The target is an endonuclease from Caudoviricetes.

Target sequence: MLELIQDARNREPNCALYLYYIPRESLYYIADHHLKVKMPDGSWKEHLRYIDCFNPSNTYARSLDMFKVDRWQVLTASEAREFYETGNLPL
Starting binder, 89 residues: MSKENIKKIVEALKEMKRKGYSSKEELKNAMVKVLKELGLEKEVKKFEKLLKKAKGVKSLNDFIEVQFRILIILGLVEQKYANEVMGIN

The predicted pose of the binder on its target:
Amino acid sequence: MLELIQDARNREPNCALYLYYIPRESLYYIADHHLKVKMPDGSWKEHLRYIDCFNPSNTYARSLDMFKVDRWQVLTASEAREFYETGNLPL
Amino acid sequence: MSKENIKKIVEALKEMKRKGYSSKEELKNAMVKVLKELGLEKEVKKFEKLLKKAKGVKSLNDFIEVQFRILIILGLVEQKYANEVMGIN
């Protein structure tokens, strides 16, 4: 997941980033990707905080290592726009 | 998008929060009016189509936030206006 975020930043710096969940075709806005949470074992893990673009009351947090990256994509603002214009996932 | 057009759209979103609109339909019509005044009628169709995905949203504040997210996706505003439009809770 961190590599996907870094790759998206490299493609389009200084823009909003989005998570796309392929199985449900759902789009989320990444609100924070530098969130560190102390785990029960005493370690610190980075989490994504992300929000449903079409229902902002649905707010989520998940550690970066819990993402099954083959089910998720990280999109730039331009890629999210292209997806909704064409129906084709750009990655 | 001209910077002036972006500012007009941002001001419309801020006015929605200040004016105390009573329904989602009024909020939609307010933004549609602004987009038409800017000559963005093709974008109105895209905006309305995407806004239908938010039919389940009950909060007017959440509905304004959805409009902002849709407008970012359509390239009509930028993320940097988020604090100005939505504030920080």

Nothing here was tested at the bench: the structures are models, and every effect on binding is a computed prediction.

The starting binder was our first baseline. The first design carried one substitution, V66L, in the binder's helix 4. Val66 sat against the target's Phe54 and Pro56. Under V66L, predicted binding to the target was far worse, so the baseline stayed as it was. The model could no longer place the binder with confidence, which leaves no new contacts to read. Leucine is just as greasy as valine but larger, so the likely problem was room.

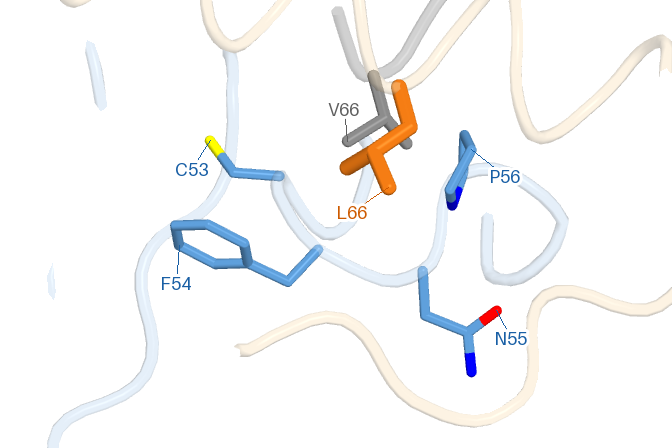
Close-up of V66L, with the old side chain in gray, the new one in orange and the target's Cys53, Phe54, Asn55 and Pro56 in blue. The close-ups each come from a single predicted structure, whose polar contacts are dashed; only those that persist from model to model count as bonds in the text.

The next design was L50M/Q79E. On the binder's helix 3, Leu50 lay against the target's Tyr84. On helix 5, Gln79 touched the target's Ala16 and Tyr29 and hydrogen-bonded to that tyrosine. Once L50M/Q79E was in the sequence, predicted affinity was higher, and this pair became the baseline. Met50 stayed on Tyr84, while Glu79 kept only a faint contact with Ala16. Elsewhere, the binder's Glu65 gained a hydrogen bond to Tyr29, and its Ile73 reached Ala80. That new bond may have made up for the one lost at position 79, but the pair can't be split.

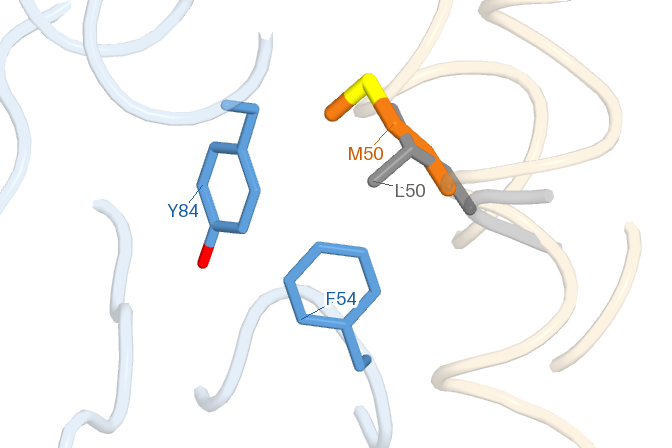
Close-up of L50M, with the target's Phe54 and Tyr84.

Then came I70V/M86K. Ile70, on the binder's helix 4, rested on the target's Phe54. Met86, on helix 5, had no steady contact with the target. Predicted binding with I70V/M86K held at about the same level, and the baseline was kept. Val70 only grazed Phe54, and Lys86 still touched nothing steadily. Valine is slightly smaller than isoleucine, and that lost bulk seems to have cost little here.

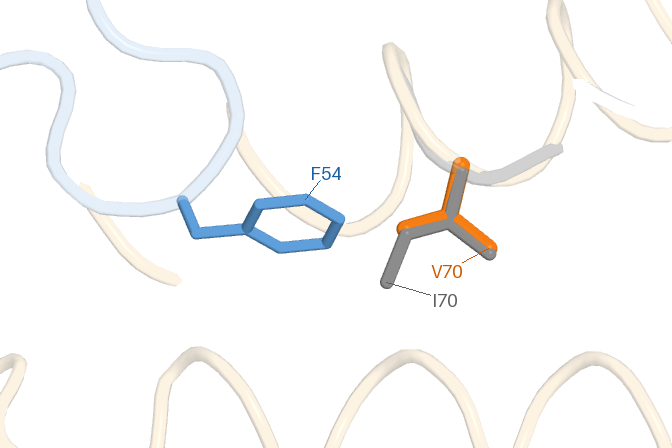
Close-up of I70V, with the target's Phe54.

The following design was R69K/L74R, both on the binder's helix 4. Arg69 lay against the target's Tyr18, Tyr29 and Cys53, and Leu74 lightly touched the target's Arg81. In the R69K/L74R variant, the modelled interaction with the target was greatly weakened, and the baseline stood. The binder had no reliable placement. One plausible reason is charge: Arg74 would bring a second positive group towards the target's Arg81. The share owed to R69K is unknown.

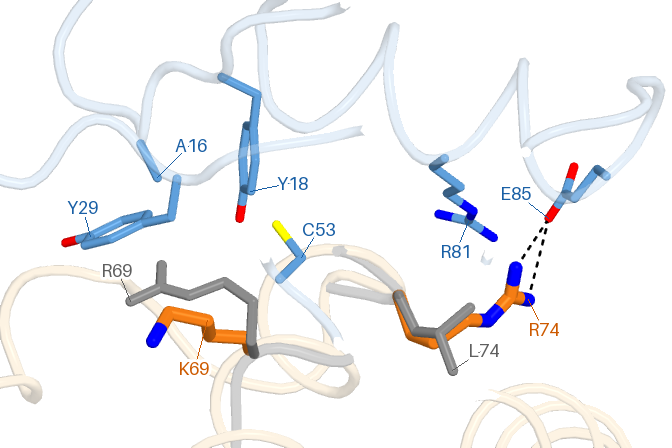
Close-up of R69K/L74R, with the target's Ala16, Tyr18, Tyr29, Cys53, Arg81 and Glu85.

Position 69 came up again in R69Y/I73L. Arg69 had the contacts I just described. Ile73, also on the binder's helix 4, packed against the target's Tyr18, Ala80 and Arg81. The interaction made by the R69Y/I73L variant was predicted to lose strength against the baseline, which did not change. Tyr69 met the target's Tyr29, Ile51, Cys53 and Pro56, but not Tyr18. Leu73 kept Tyr18 and Ala80, and its backbone hydrogen-bonded to Arg81. Meanwhile, the binder's Val57 lost Asn55, and its Glu65 lost the hydrogen bond to Tyr29. Perhaps the bulky tyrosine pushed its neighbours aside.

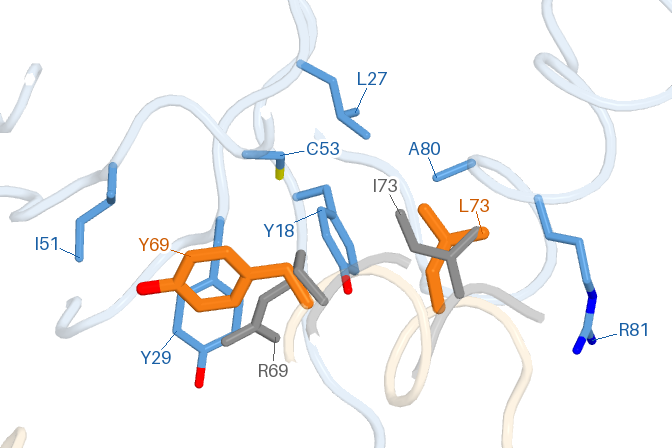
Close-up of R69Y/I73L, with the target's Tyr18, Leu27, Tyr29, Ile51, Cys53, Ala80 and Arg81.

Next was E65Y/I72L, again on helix 4 of the binder. Glu65 hydrogen-bonded to the target's Tyr29 and lay on Pro56. Ile72 made only light contact with the target's Ala16 and Tyr18. The predicted binding call for E65Y/I72L against the target was a large loss, and the baseline remained. No trustworthy pose came back. Tyrosine lacks glutamate's negative charge, which may matter beside Tyr29, though I72L could have contributed.

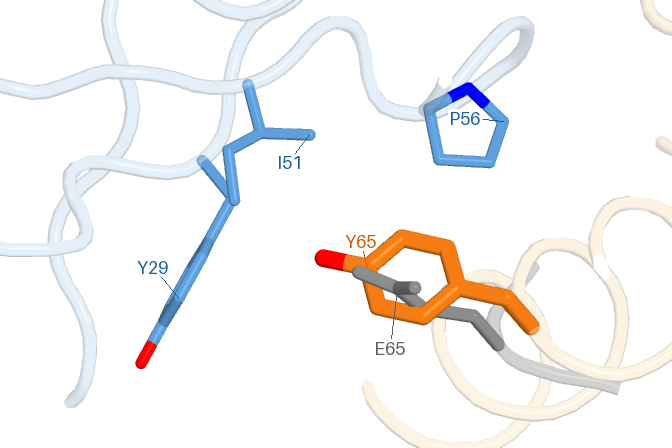
Close-up of E65Y, with the target's Tyr29, Ile51 and Pro56.

The next design, K53L/E79F, changed helices 3 and 5 of the binder. Lys53 lay along the target's Phe54 and Tyr84, and Glu79 just reached Ala16. Under K53L/E79F, predicted binding to the target was worse, and the baseline was retained. Leu53 kept both aromatic neighbours, Phe79 settled on the target's Tyr29, and the binder's Met50 gained Phe54. The binder's Glu65 lost its hydrogen bond to Tyr29. With so much packing kept or gained, the contacts don't clearly explain the drop.

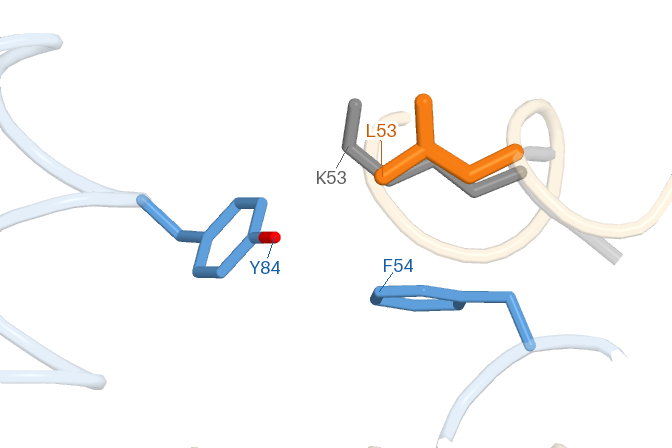
Close-up of K53L, with the target's Phe54 and Tyr84.

K53R/R69G followed. In the binder, Lys53 still had the target's Phe54 and Tyr84, and Arg69 had Tyr18, Tyr29 and Cys53. Once K53R/R69G was in the sequence, predicted affinity was far lower, so the baseline carried on. Arg53 kept its aromatic contacts, and its side chain hydrogen-bonded to the backbone of the target's Glu25. Gly69 touched nothing steadily. The binder's Glu79 picked up Tyr29, including a hydrogen bond, as Glu65 lost its own. Glycine has no side chain to replace what Arg69 did, which is the likeliest reason, though the pair was never separated.

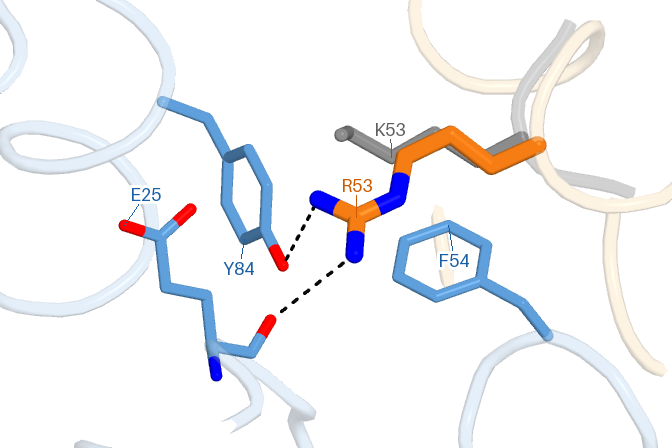
Close-up of K53R, with the target's Glu25, Phe54 and Tyr84.

Then we had K46H/I73Y. Lys46, on the binder's helix 3, formed a salt bridge with the target's Glu85. Ile73, on helix 4, sat among Tyr18, Ala80 and Arg81. Predicted binding with K46H/I73Y worsened sharply, and the baseline was unchanged. The model gave no dependable placement. Tyrosine is much bulkier than isoleucine and may not have fitted at position 73, but K46H came along with it.

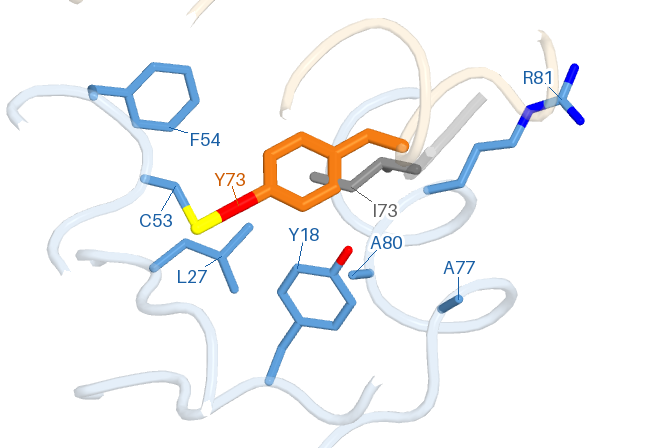
Close-up of I73Y, with the target's Tyr18, Leu27, Cys53, Phe54, Ala77, Ala80 and Arg81.

The next design was K53F/M86K. The binder's Lys53 lay on the target's Phe54 and Tyr84, and Met86 had no steady partner. In the K53F/M86K variant, the predicted interaction with the target was strengthened, and this became the baseline. Phe53 held the same two residues, and the binder's Met50 now reached Phe54 as well. Lys86 still made no steady contact. An aromatic ring suits two aromatic neighbours, so K53F is the likelier source of the gain, though it was not tested alone.

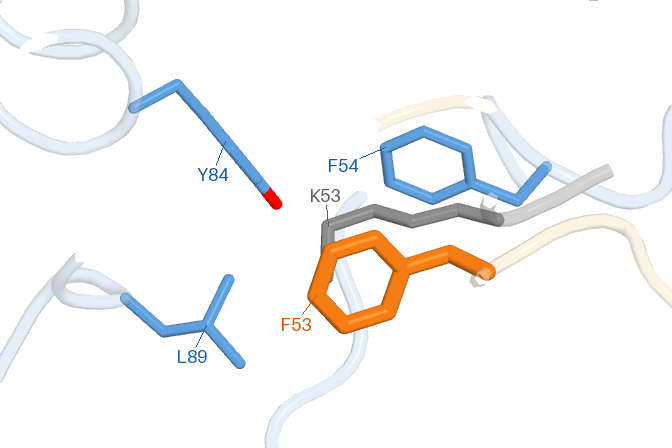
Close-up of K53F, with the target's Phe54, Tyr84 and Leu89.

M50I/L74W came next. On the binder's helix 3, Met50 packed against the target's Phe54 and Tyr84. On helix 4, the backbone of Leu74 hydrogen-bonded to Arg81. The interaction made by the M50I/L74W variant was predicted to lose much of its strength against the baseline, which stayed in place. Ile50 added the target's Phe83, and Trp74 lay on Tyr84 and Glu85. Around them, the binder's Lys49 hydrogen-bonded through its side chain to the backbone of Thr86, Phe53 reached Phe83, and Ile70 traded Phe54 for Tyr84. Lys46 lost its salt bridge with Glu85. The bulky tryptophan may have shifted the helices, but the contacts alone don't account for so large a loss.

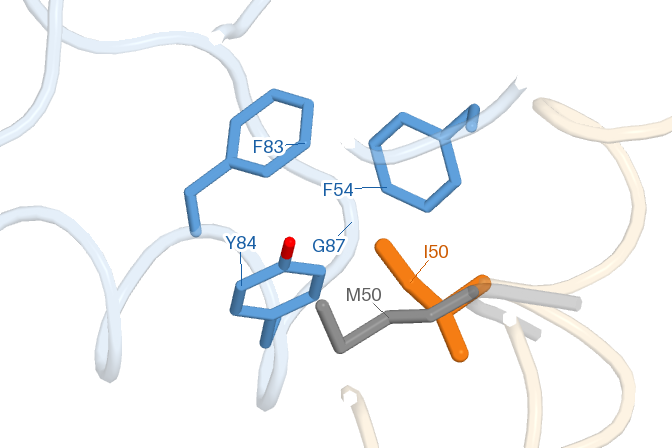
Close-up of M50I, with the target's Phe54, Phe83, Tyr84 and Gly87.

The next design was a single substitution, K49N, on the binder's helix 3. Lys49 had no steady contact with the target. The predicted binding call for K49N against the target was essentially no change, and the baseline was kept. Asn49 touched nothing steadily either, which fits the result. The backbone of the binder's Ile73 did gain a hydrogen bond to Arg81, with no visible benefit.

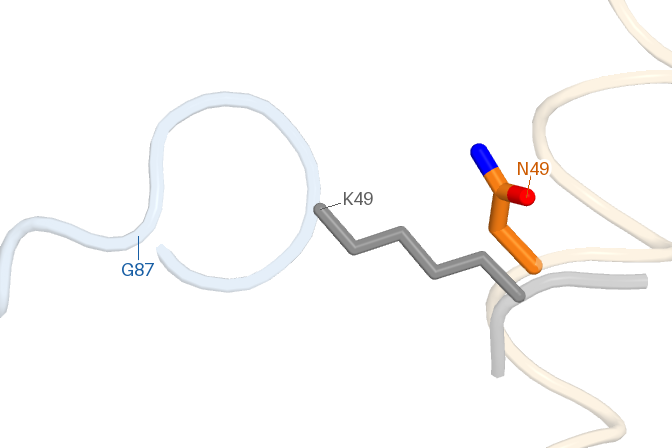
Close-up of K49N, with the target's Gly87.

I70W/L74P put two changes in the binder's helix 4. Ile70 sat on the target's Phe54, and the backbone of Leu74 hydrogen-bonded to Arg81. Under I70W/L74P, predicted binding to the target was far worse, and the baseline held its place. Again, the binder could not be placed reliably. Proline tends to break helices, which is probably reason enough, so this says little about tryptophan at position 70.

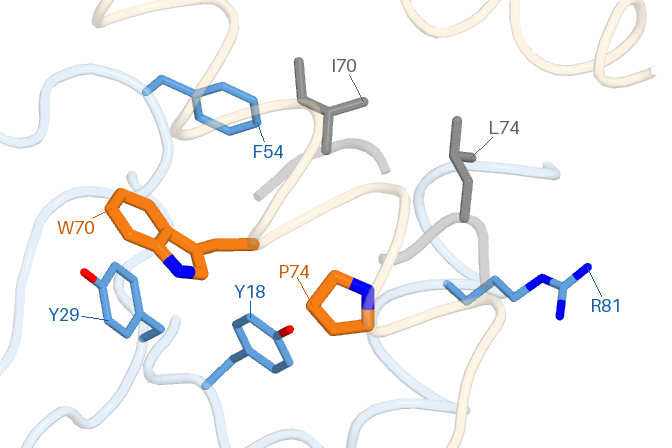
Close-up of I70W/L74P, with the variant laid onto the earlier design's pose and the target's Tyr18, Tyr29, Phe54 and Arg81.

In F53S/I73S, two greasy binder residues became serine. Phe53 lay on the target's Phe54 and Tyr84, and Ile73 on Tyr18, Ala80 and Arg81. Once F53S/I73S was in the sequence, predicted affinity was far lower, and the baseline did not move. There was no confident placement to inspect. Serine is small and polar, so it probably could not replace the greasy contact at either site.

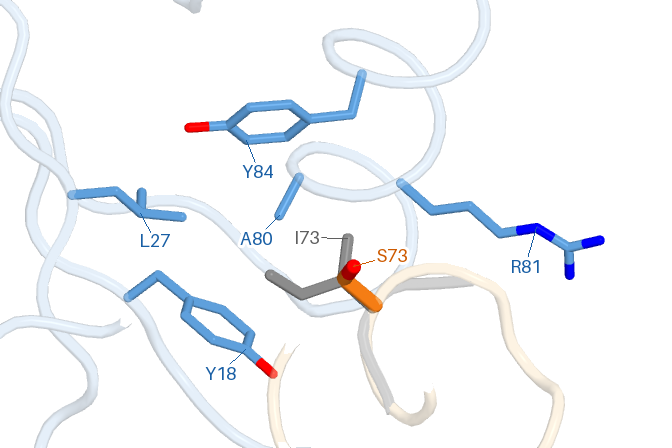
Close-up of I73S, with the variant laid onto the earlier design's pose and the target's Tyr18, Leu27, Ala80, Arg81 and Tyr84.

V66F/L74A returned to the binder's helix 4. Val66 touched the target's Phe54 and Pro56, and the backbone of Leu74 hydrogen-bonded to Arg81. Predicted binding with V66F/L74A worsened sharply, leaving the baseline as it was. The model lost its grip on the pose. Phenylalanine is far larger than valine, so crowding is again the natural reading, although L74A may have added to the loss.

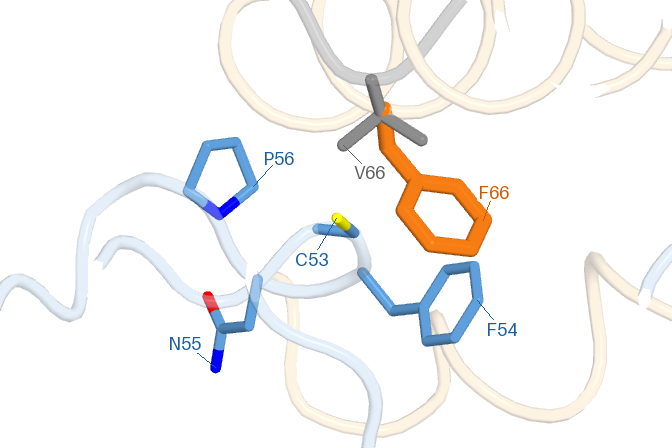
Close-up of V66F, with the target's Cys53, Phe54, Asn55 and Pro56.

The next design was K46L, alone. On the binder's helix 3, Lys46 lay against the target's Glu85 and formed a salt bridge with it. In the K46L variant, the predicted interaction with the target was strengthened by a wide margin, and it became the baseline. Leu46 gave up the salt bridge but packed against both Tyr84 and Glu85. Nearby, the binder's Glu43 formed a salt bridge with Arg81, and the side chain of Lys49 hydrogen-bonded to the backbone of Tyr84. A greasy side chain suits the face of Tyr84, and that seems to have outweighed the lost charge pair.

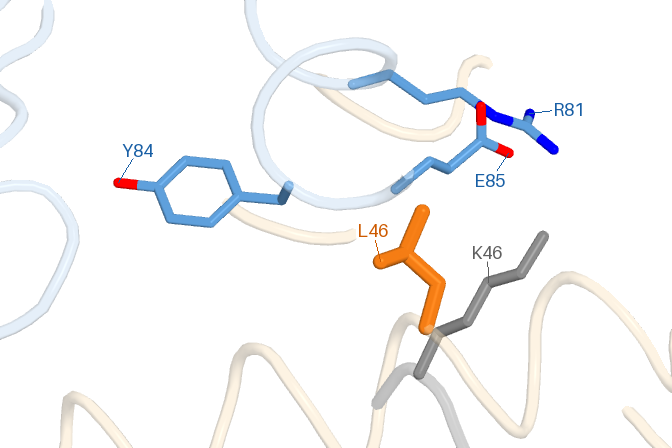
Close-up of K46L, with the target's Arg81, Tyr84 and Glu85.

E65M/L74W followed, on the binder's helix 4. Glu65 lay on the target's Pro56, while Leu74 packed against Arg81 and hydrogen-bonded to it through its backbone. The interaction made by the E65M/L74W variant was predicted to lose a great deal of strength against the baseline, which was kept. Met65 only skimmed Pro56. Trp74 kept both contacts with Arg81, the binder's Arg69 gained Cys53, and its Glu43 no longer packed against Arg81. Those shifts look too small to explain the size of the loss.

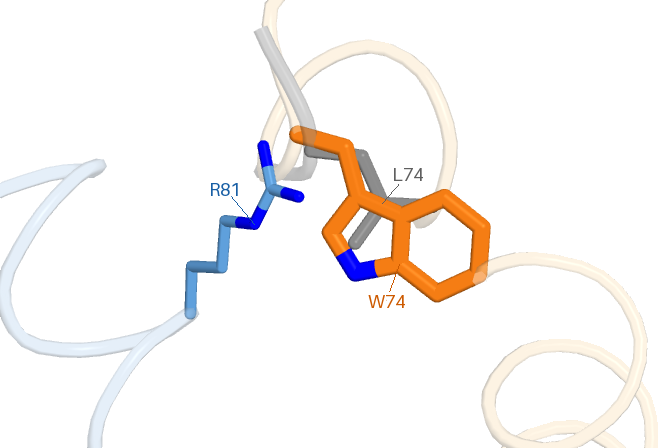
Close-up of L74W, with the target's Arg81.

Then there was E43D/V77I. On the binder's helix 3, Glu43 packed against the target's Arg81 and formed a salt bridge with it. Val77, in a loop, had no steady contact. The predicted binding call for E43D/V77I against the target was roughly no change, and the baseline stayed. Asp43 kept the salt bridge but not the packing, Leu46 moved onto Arg81, and Ile77 remained clear of the target. Aspartate has the same charge on a shorter side chain, which fits a neutral result.

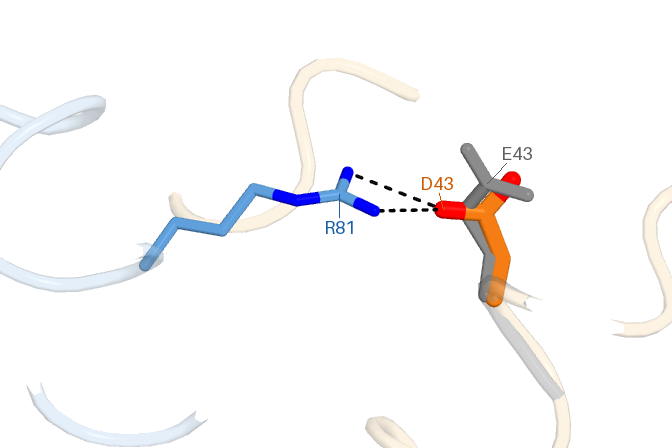
Close-up of E43D, with the target's Arg81.

So the best design overall was the K46L one, which also carried L50M, K53F, Q79E and M86K. It was predicted to bind far better than the start, with a confidently modelled interface.

Final binder: MSKENIKKIVEALKEMKRKGYSSKEELKNAMVKVLKELGLEKEVKLFEKMLKFAKGVKSLNDFIEVQFRILIILGLVEEKYANEVKGIN

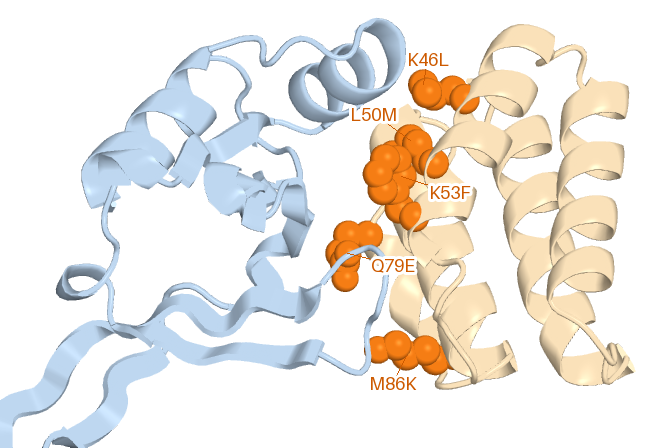
The whole final complex, with the target in pale blue, the binder in pale orange and the side chains that differ from the start as orange spheres.

What does this target want from a binder? The predictions favor a greasy strip on helix 3, facing the target's Phe54 and Tyr84. Leucine at position 46 has the clearest support, because it was tested alone. Phenylalanine at 53 and methionine at 50 look favorable, but each arrived with a partner. Beside that strip, an acid at 43 can pair with the target's Arg81, and aspartate served about as well as glutamate.

On helix 4, the predictions favor keeping valine at 66, by Phe54 and Pro56, since both larger residues tried there did badly, one of them on its own. Position 70 tolerated valine in place of isoleucine. Isoleucine at 73, arginine at 69, glutamate at 65 and leucine at 74 are also best kept: every replacement came out worse, though always alongside another change. Avoid proline in this helix, and be wary of extra positive charge near Arg81. Positions without steady contact, such as 77 and 86, appear freer to vary, but had little to offer by themselves.